Student: The target is the RNase NYN domain of human probable ribonuclease ZC3H12B.

Target sequence: LRPVVIDGSNVAMSHGNKEEFSCRGIQLAVDWFLDKGHKDITVFVPAWRKEQSRPDAPITDQDILRKLEKEKILVFTPSRRVQGRRVVCYDDRFIVKLAFDSDGIIVSNDNYRDLQVEKPEWKKFIEERLLMYSFVNDKFMPPDDPLGRHGPSLEN

Starting minibinder sequence: GEEEKRQLKELRKFLEELAKELKKLLKKNYKENGGNKKKARKFKSKLLVAFMRKFAELFMKINEDLFDPAFEIMMELFDKTFN

This is the structural model for those sequences.
Amino acid sequence: LRPVVIDGSNVAMSHGNKEEFSCRGIQLAVDWFLDKGHKDITVFVPAWRKEQSRPDAPITDQDILRKLEKEKILVFTPSRRVQGRRVVCYDDRFIVKLAFDSDGIIVSNDNYRDLQVEKPEWKKFIEERLLMYSFVNDKFMPPDDPLGRHGPSLEN
Amino acid sequence: GEEEKRQLKELRKFLEELAKELKKLLKKNYKENGGNKKKARKFKSKLLVAFMRKFAELFMKINEDLFDPAFEIMMELFDKTFN
Repeated sequence: LRPVVIDGSNVAMSHGNKEEFSCRGIQLAVDWFLDKGHKDITVFVPAWRKEQSRPDAPITDQDILRKLEKEKILVFTPSRRVQGRRVVCYDDRFIVKLAFDSDGIIVSNDNYRDLQVEKPEWKKFIEERLLMYSFVNDKFMPPDDPLGRHGPSLEN
Repeated sequence: GEEEKRQLKELRKFLEELAKELKKLLKKNYKENGGNKKKARKFKSKLLVAFMRKFAELFMKINEDLFDPAFEIMMELFDKTFN
């Protein structure tokens, strides 16, 4: 089985309907891959998500982040603040780099287009190894065989 | 500035030494596993994650203005170590 690299922010926001960072969504995705027999699972989440929930950046089930970090599944990544309280995150670079170097797959609904422009050698990798997914309530649902987009093989 | 150049130089030196140690561990593991390529790839994946985790920890201790050049240093050393 290929290494699995999960975009924690993308998954958490998807489960939270793009309104909140739902850490439960991350646990559901991790559990799906564990149940399929995957042993090499890494989740990246920006370290600022350890900060207390705020009305403009709500987060739920935050204790899940620390739990997964203790289990060595989740890695916190650097971020910085820019004037106007906009946060610049580096998690996408960690996600794509680890997946690329480990011959793995990326779990995300983000195409990483900015990174494809910046690093053209990553374009083909992202197009071939991106595993998109959906949530139906608490059910994590990656595609069986996405038509015309050829979901990546989880087997090497 | 001069302090930023010094911090990047120290970071590069540290990461170069870490990369050397990782290469040694990869070679040792391959020998100890009798040249088993499956076991070697699993061990390599564990070292990649460990290195990413260590780099992320160090990254949080440096000046934010250095994040882009620091990441480029890490990318270069990853390629030299694992490719």

Tutor: All structures and binding outcomes here are computed predictions, not measurements.

Student: The first round is S45N in the binder. Is it likely to harm binding?

Tutor: No, it is predicted to help, and it enters the working design. On helix 2, serine only grazes the target's P3, D40 and S102. The longer asparagine settles against S102, which may explain the gain.

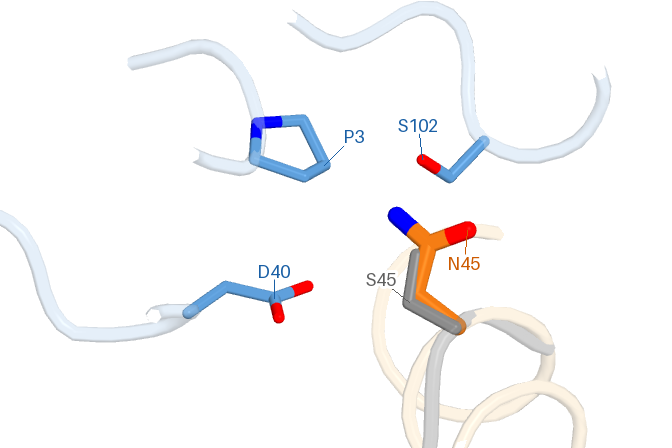
S45N, with the old side chain gray, the new one orange, and target residues P3, D40 and S102 blue. Dashes in these pictures mark polar contacts in a single prediction; the discussion ignores those that don't recur across predictions.

Student: Does F78R represent an improvement?

Tutor: No, a large predicted regression, so F78 stays. This helix 3 ring rests against the target's K97 and D101. Arginine adds a salt bridge to D101 and a hydrogen bond to its backbone, but brings positive charge beside K97. Repulsion and the missing ring probably outweigh those bonds.

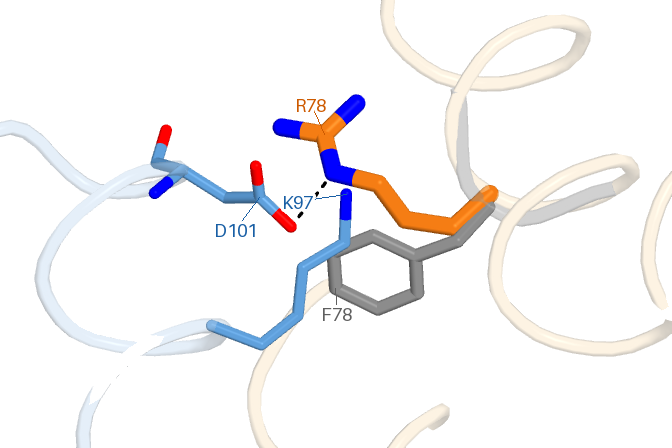
F78R beside target residues K97 and D101.

Student: Tell me whether M52L affects binding.

Tutor: It seems to: predicted binding weakens, and methionine is kept. From helix 2, it touches the target's F94, K97 and L98. Leucine is also hydrophobic but loses K97, perhaps because it is shorter and branched.

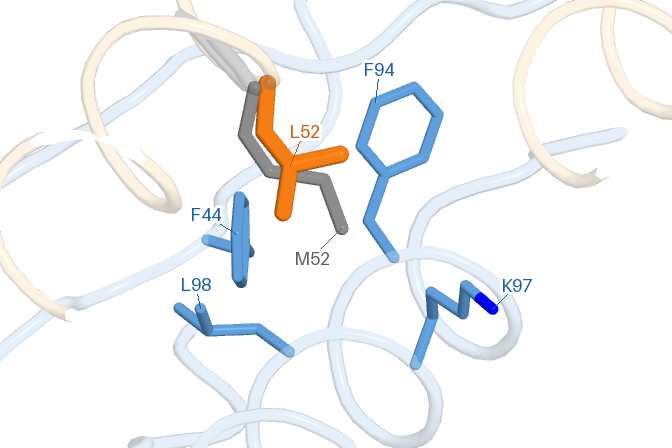
M52L with target residues F44, F94, K97 and L98.

Student: Does K28E tend to improve or spoil binding?

Tutor: Neither, by the prediction, so it is not carried forward. Neither lysine nor glutamate keeps up contact with the target from this helix 1 position, so the charge reversal presumably matters little.

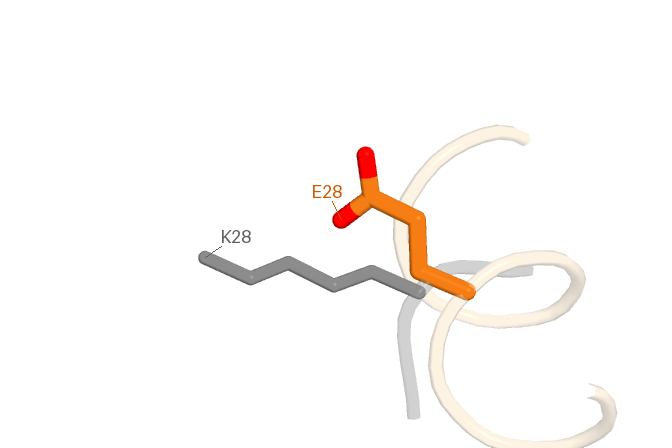
K28E, with no target residue close enough to draw.

Student: With F78H, is binding tightened or loosened?

Tutor: Loosened, by the look of the prediction, so F78 remains. Histidine still lies against the target's K97 and D101 and adds a hydrogen bond to D101. Its smaller, more polar ring may cover this patch less well.

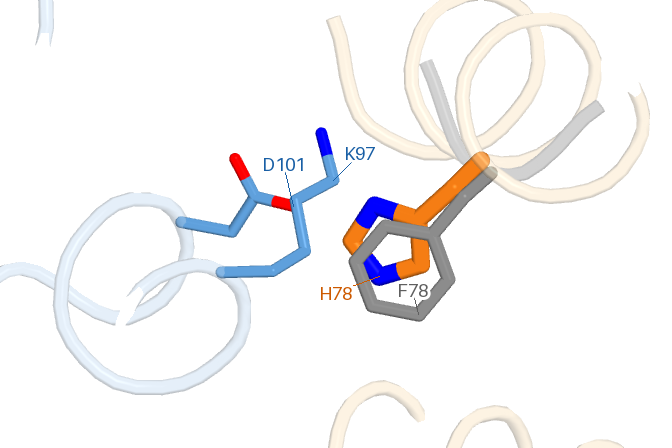
F78H beside target residues K97 and D101.

Student: Could M75E give the binder a tighter hold?

Tutor: Yes, a far tighter hold is predicted, and it joins S45N in the working design. Methionine on helix 3 leans on the target's K97, K119 and W122. Glutamate exchanges that packing for a salt bridge with K119, suggesting that this positively charged patch prefers an acidic partner. Elsewhere, binder D65 gains a salt bridge with target R80.

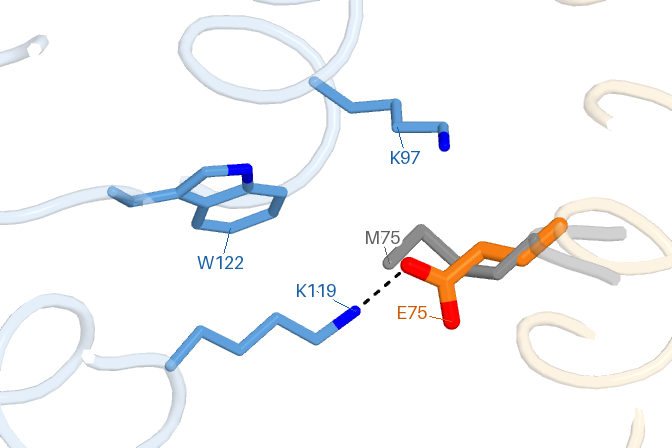
M75E with target residues K97, K119 and W122.

Student: Is N36D likely to be harmful?

Tutor: No, it is predicted to be neutral, and the working design is unchanged. This binder loop position has no lasting target contact as either asparagine or aspartate, so the new charge apparently finds no partner there.

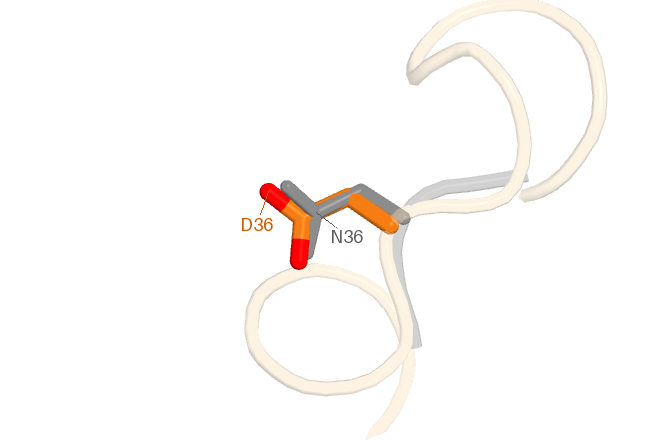
N36D, with no target residue near enough to show.

Student: Is the F71T variant an improvement?

Tutor: No, computed binding is far worse, so F71 stays. Its ring on helix 3 meets the target's R93 and F94, whereas threonine reaches only R93. Losing the aromatic packing against F94 is a likely cause, and binder A56 loses touch with that residue too.

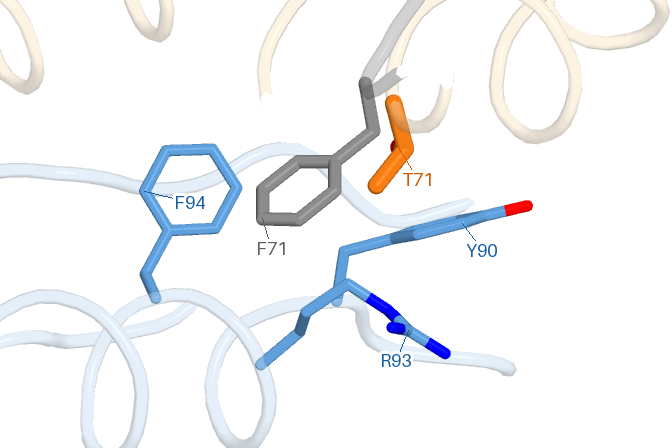
F71T with target residues Y90, R93 and F94.

Student: Tell me whether M52F changes how the binder binds.

Tutor: It seems to: modelled binding weakens, so M52 remains. Phenylalanine touches the target's F94, K97 and L98 just as methionine does, so the contacts don't explain the drop. Since leucine also falls short, the site may prefer a flexible, unbranched chain.

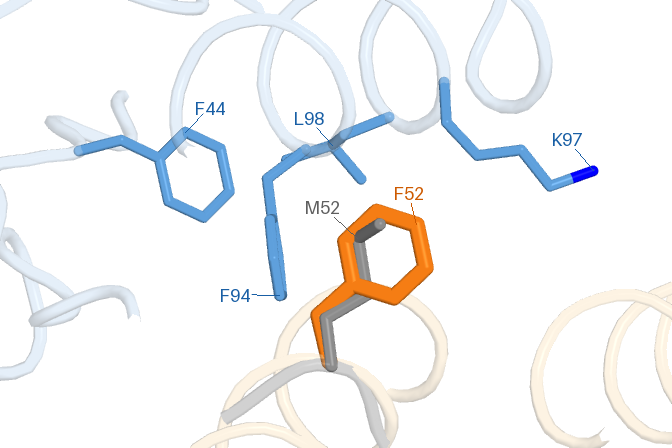
M52F with target residues F44, F94, K97 and L98.

Student: Would D79Y tend to improve binding or spoil it?

Tutor: It is predicted to spoil it badly, and D79 is kept. This helix 3 aspartate forms a salt bridge with the target's K97, though it also sits near the target's negative D101. Tyrosine makes no stable target contact. The bridge seems worth much more than relief from that repulsion.

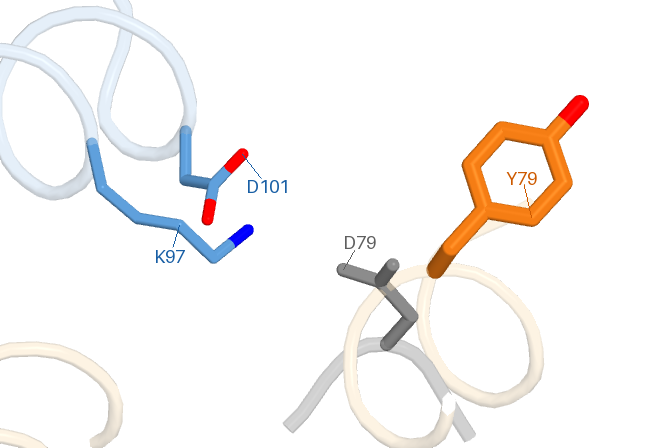
D79Y with target residues K97 and D101.

Student: Does F78W tighten or loosen binding?

Tutor: It tightens predicted binding slightly, and joins S45N+M75E in the working design. Tryptophan keeps the contacts with the target's K97 and D101, extends to L98 and hydrogen-bonds to D101. Histidine and arginine also bond to D101 yet fare worse, so the broad aromatic surface is the likelier advantage.

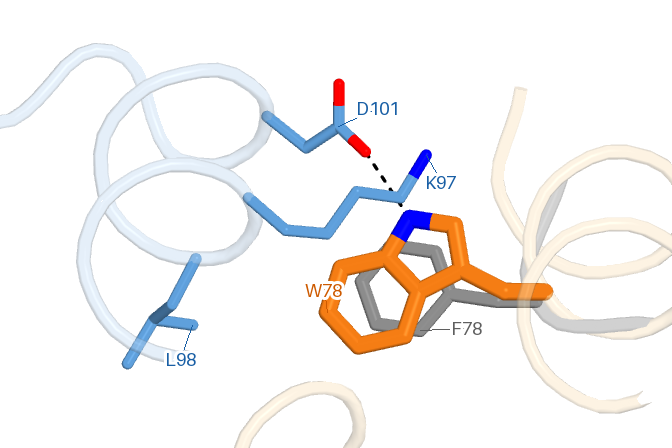
F78W with target residues K97, L98 and D101.

Student: Could E64L give a tighter hold?

Tutor: No, the expected hold is slightly looser, so E64 stays. From a binder loop, glutamate rests against the target's R80 and hydrogen-bonds to the backbone of its R81. Leucine preserves the packing but cannot make that bond, which plausibly accounts for the small loss.

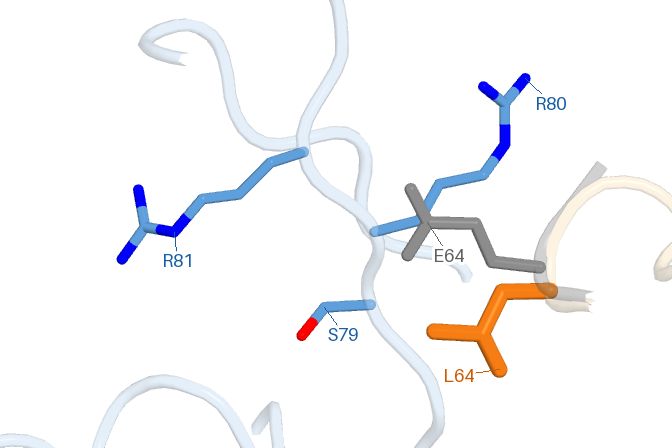
E64L with target residues S79, R80 and R81.

Student: Is F55V likely to harm binding?

Tutor: Yes, the predicted harm is large, and F55 is retained. Both side chains touch the target's F94 from helix 2, but valine offers much less surface. Binder A56 also loses target F94, and binder L48 loses target L98, so the ring may help seat the whole helix.

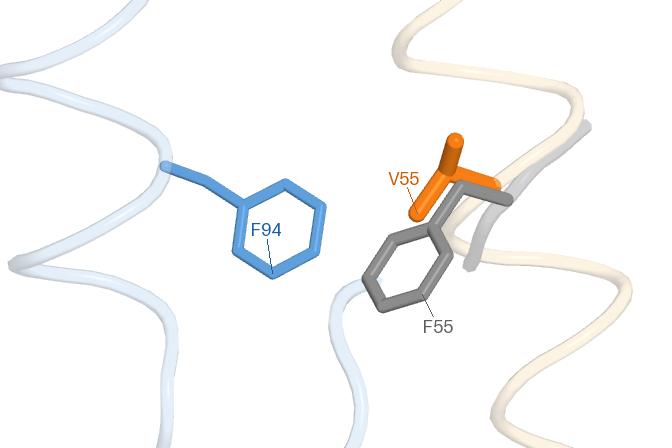
F55V beside target residue F94.

Student: Does A70G improve binding?

Tutor: No, it is a large computed regression, so alanine stays. Neither residue has sustained contact with the target, so direct contacts offer no explanation. Glycine tends to destabilize helices and may unsettle helix 3, which carries the binder's neighboring F71.

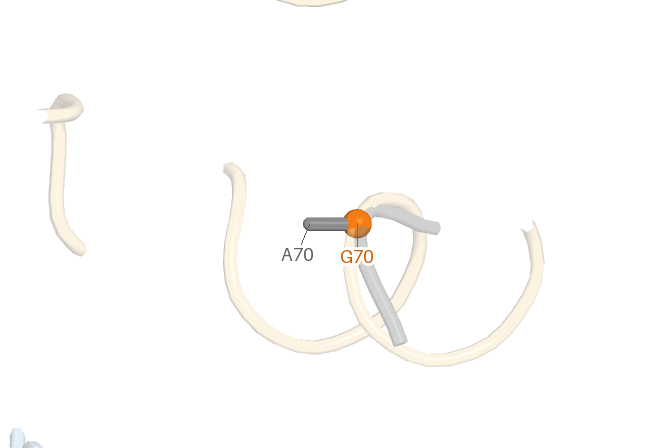
A70G, with no target residue within drawing range.

Student: Tell me whether V49M affects binding.

Tutor: It seems to: predicted binding weakens sharply, and V49 is kept. Valine on helix 2 sits against the target's L98, while methionine meets the target's T42 instead. The binder's L48 and M52 also lose L98, suggesting that the longer chain disrupts a snug hydrophobic cluster.

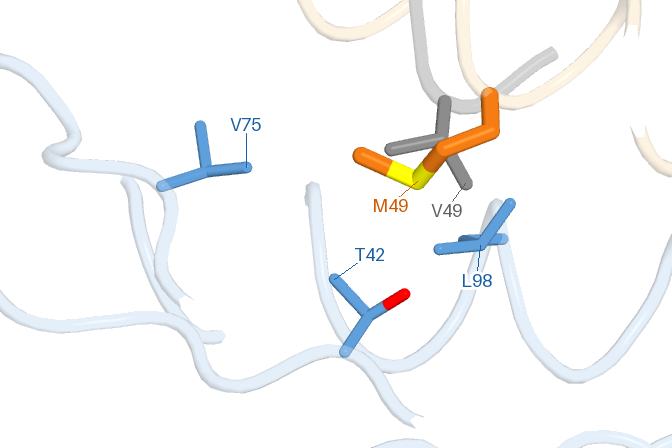
V49M with target residues T42, V75 and L98.

Student: Which design ranks best overall?

Tutor: The one carrying S45N+M75E+F78W. It is predicted to bind far better than the start, and its interface is modelled with confidence.

Final sequence: GEEEKRQLKELRKFLEELAKELKKLLKKNYKENGGNKKKARKFKNKLLVAFMRKFAELFMKINEDLFDPAFEIMEELWDKTFN

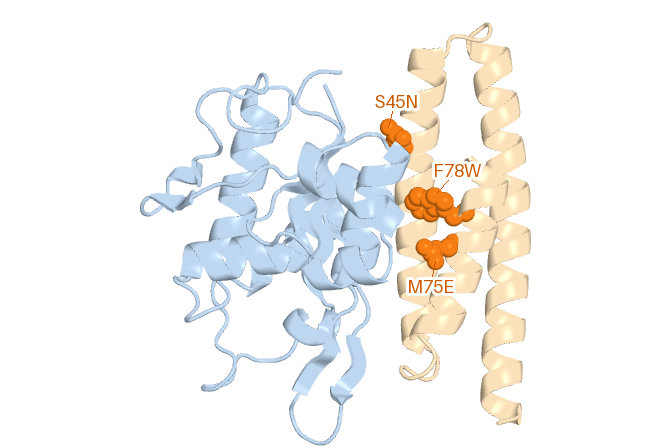
The whole final complex, with the target pale blue, the binder pale orange and the side chains of S45N+M75E+F78W as orange spheres.

Student: What does this target want from a binder?

Tutor: The predictions favor a hydrophobic face on binder helices 2 and 3 covering the target's F94 and L98. On the binder, that means aromatic rings at 55 and 71, flexible methionine at 52, compact valine at 49 and a large aromatic at 78, with tryptophan slightly ahead of phenylalanine.

Around that core, they favor acidic side chains: binder E75 for target K119, binder D79 for target K97 and, more modestly, binder E64 for the backbone of target R81. Asparagine is preferred to serine at binder position 45, while the changes tried at 28 and 36 make little difference.

They argue against shrinking the binder's core rings, placing positive charge beside the target's K97, giving up the salt bridge to that lysine, lengthening binder residue 49, or putting glycine into the binder's helix at 70.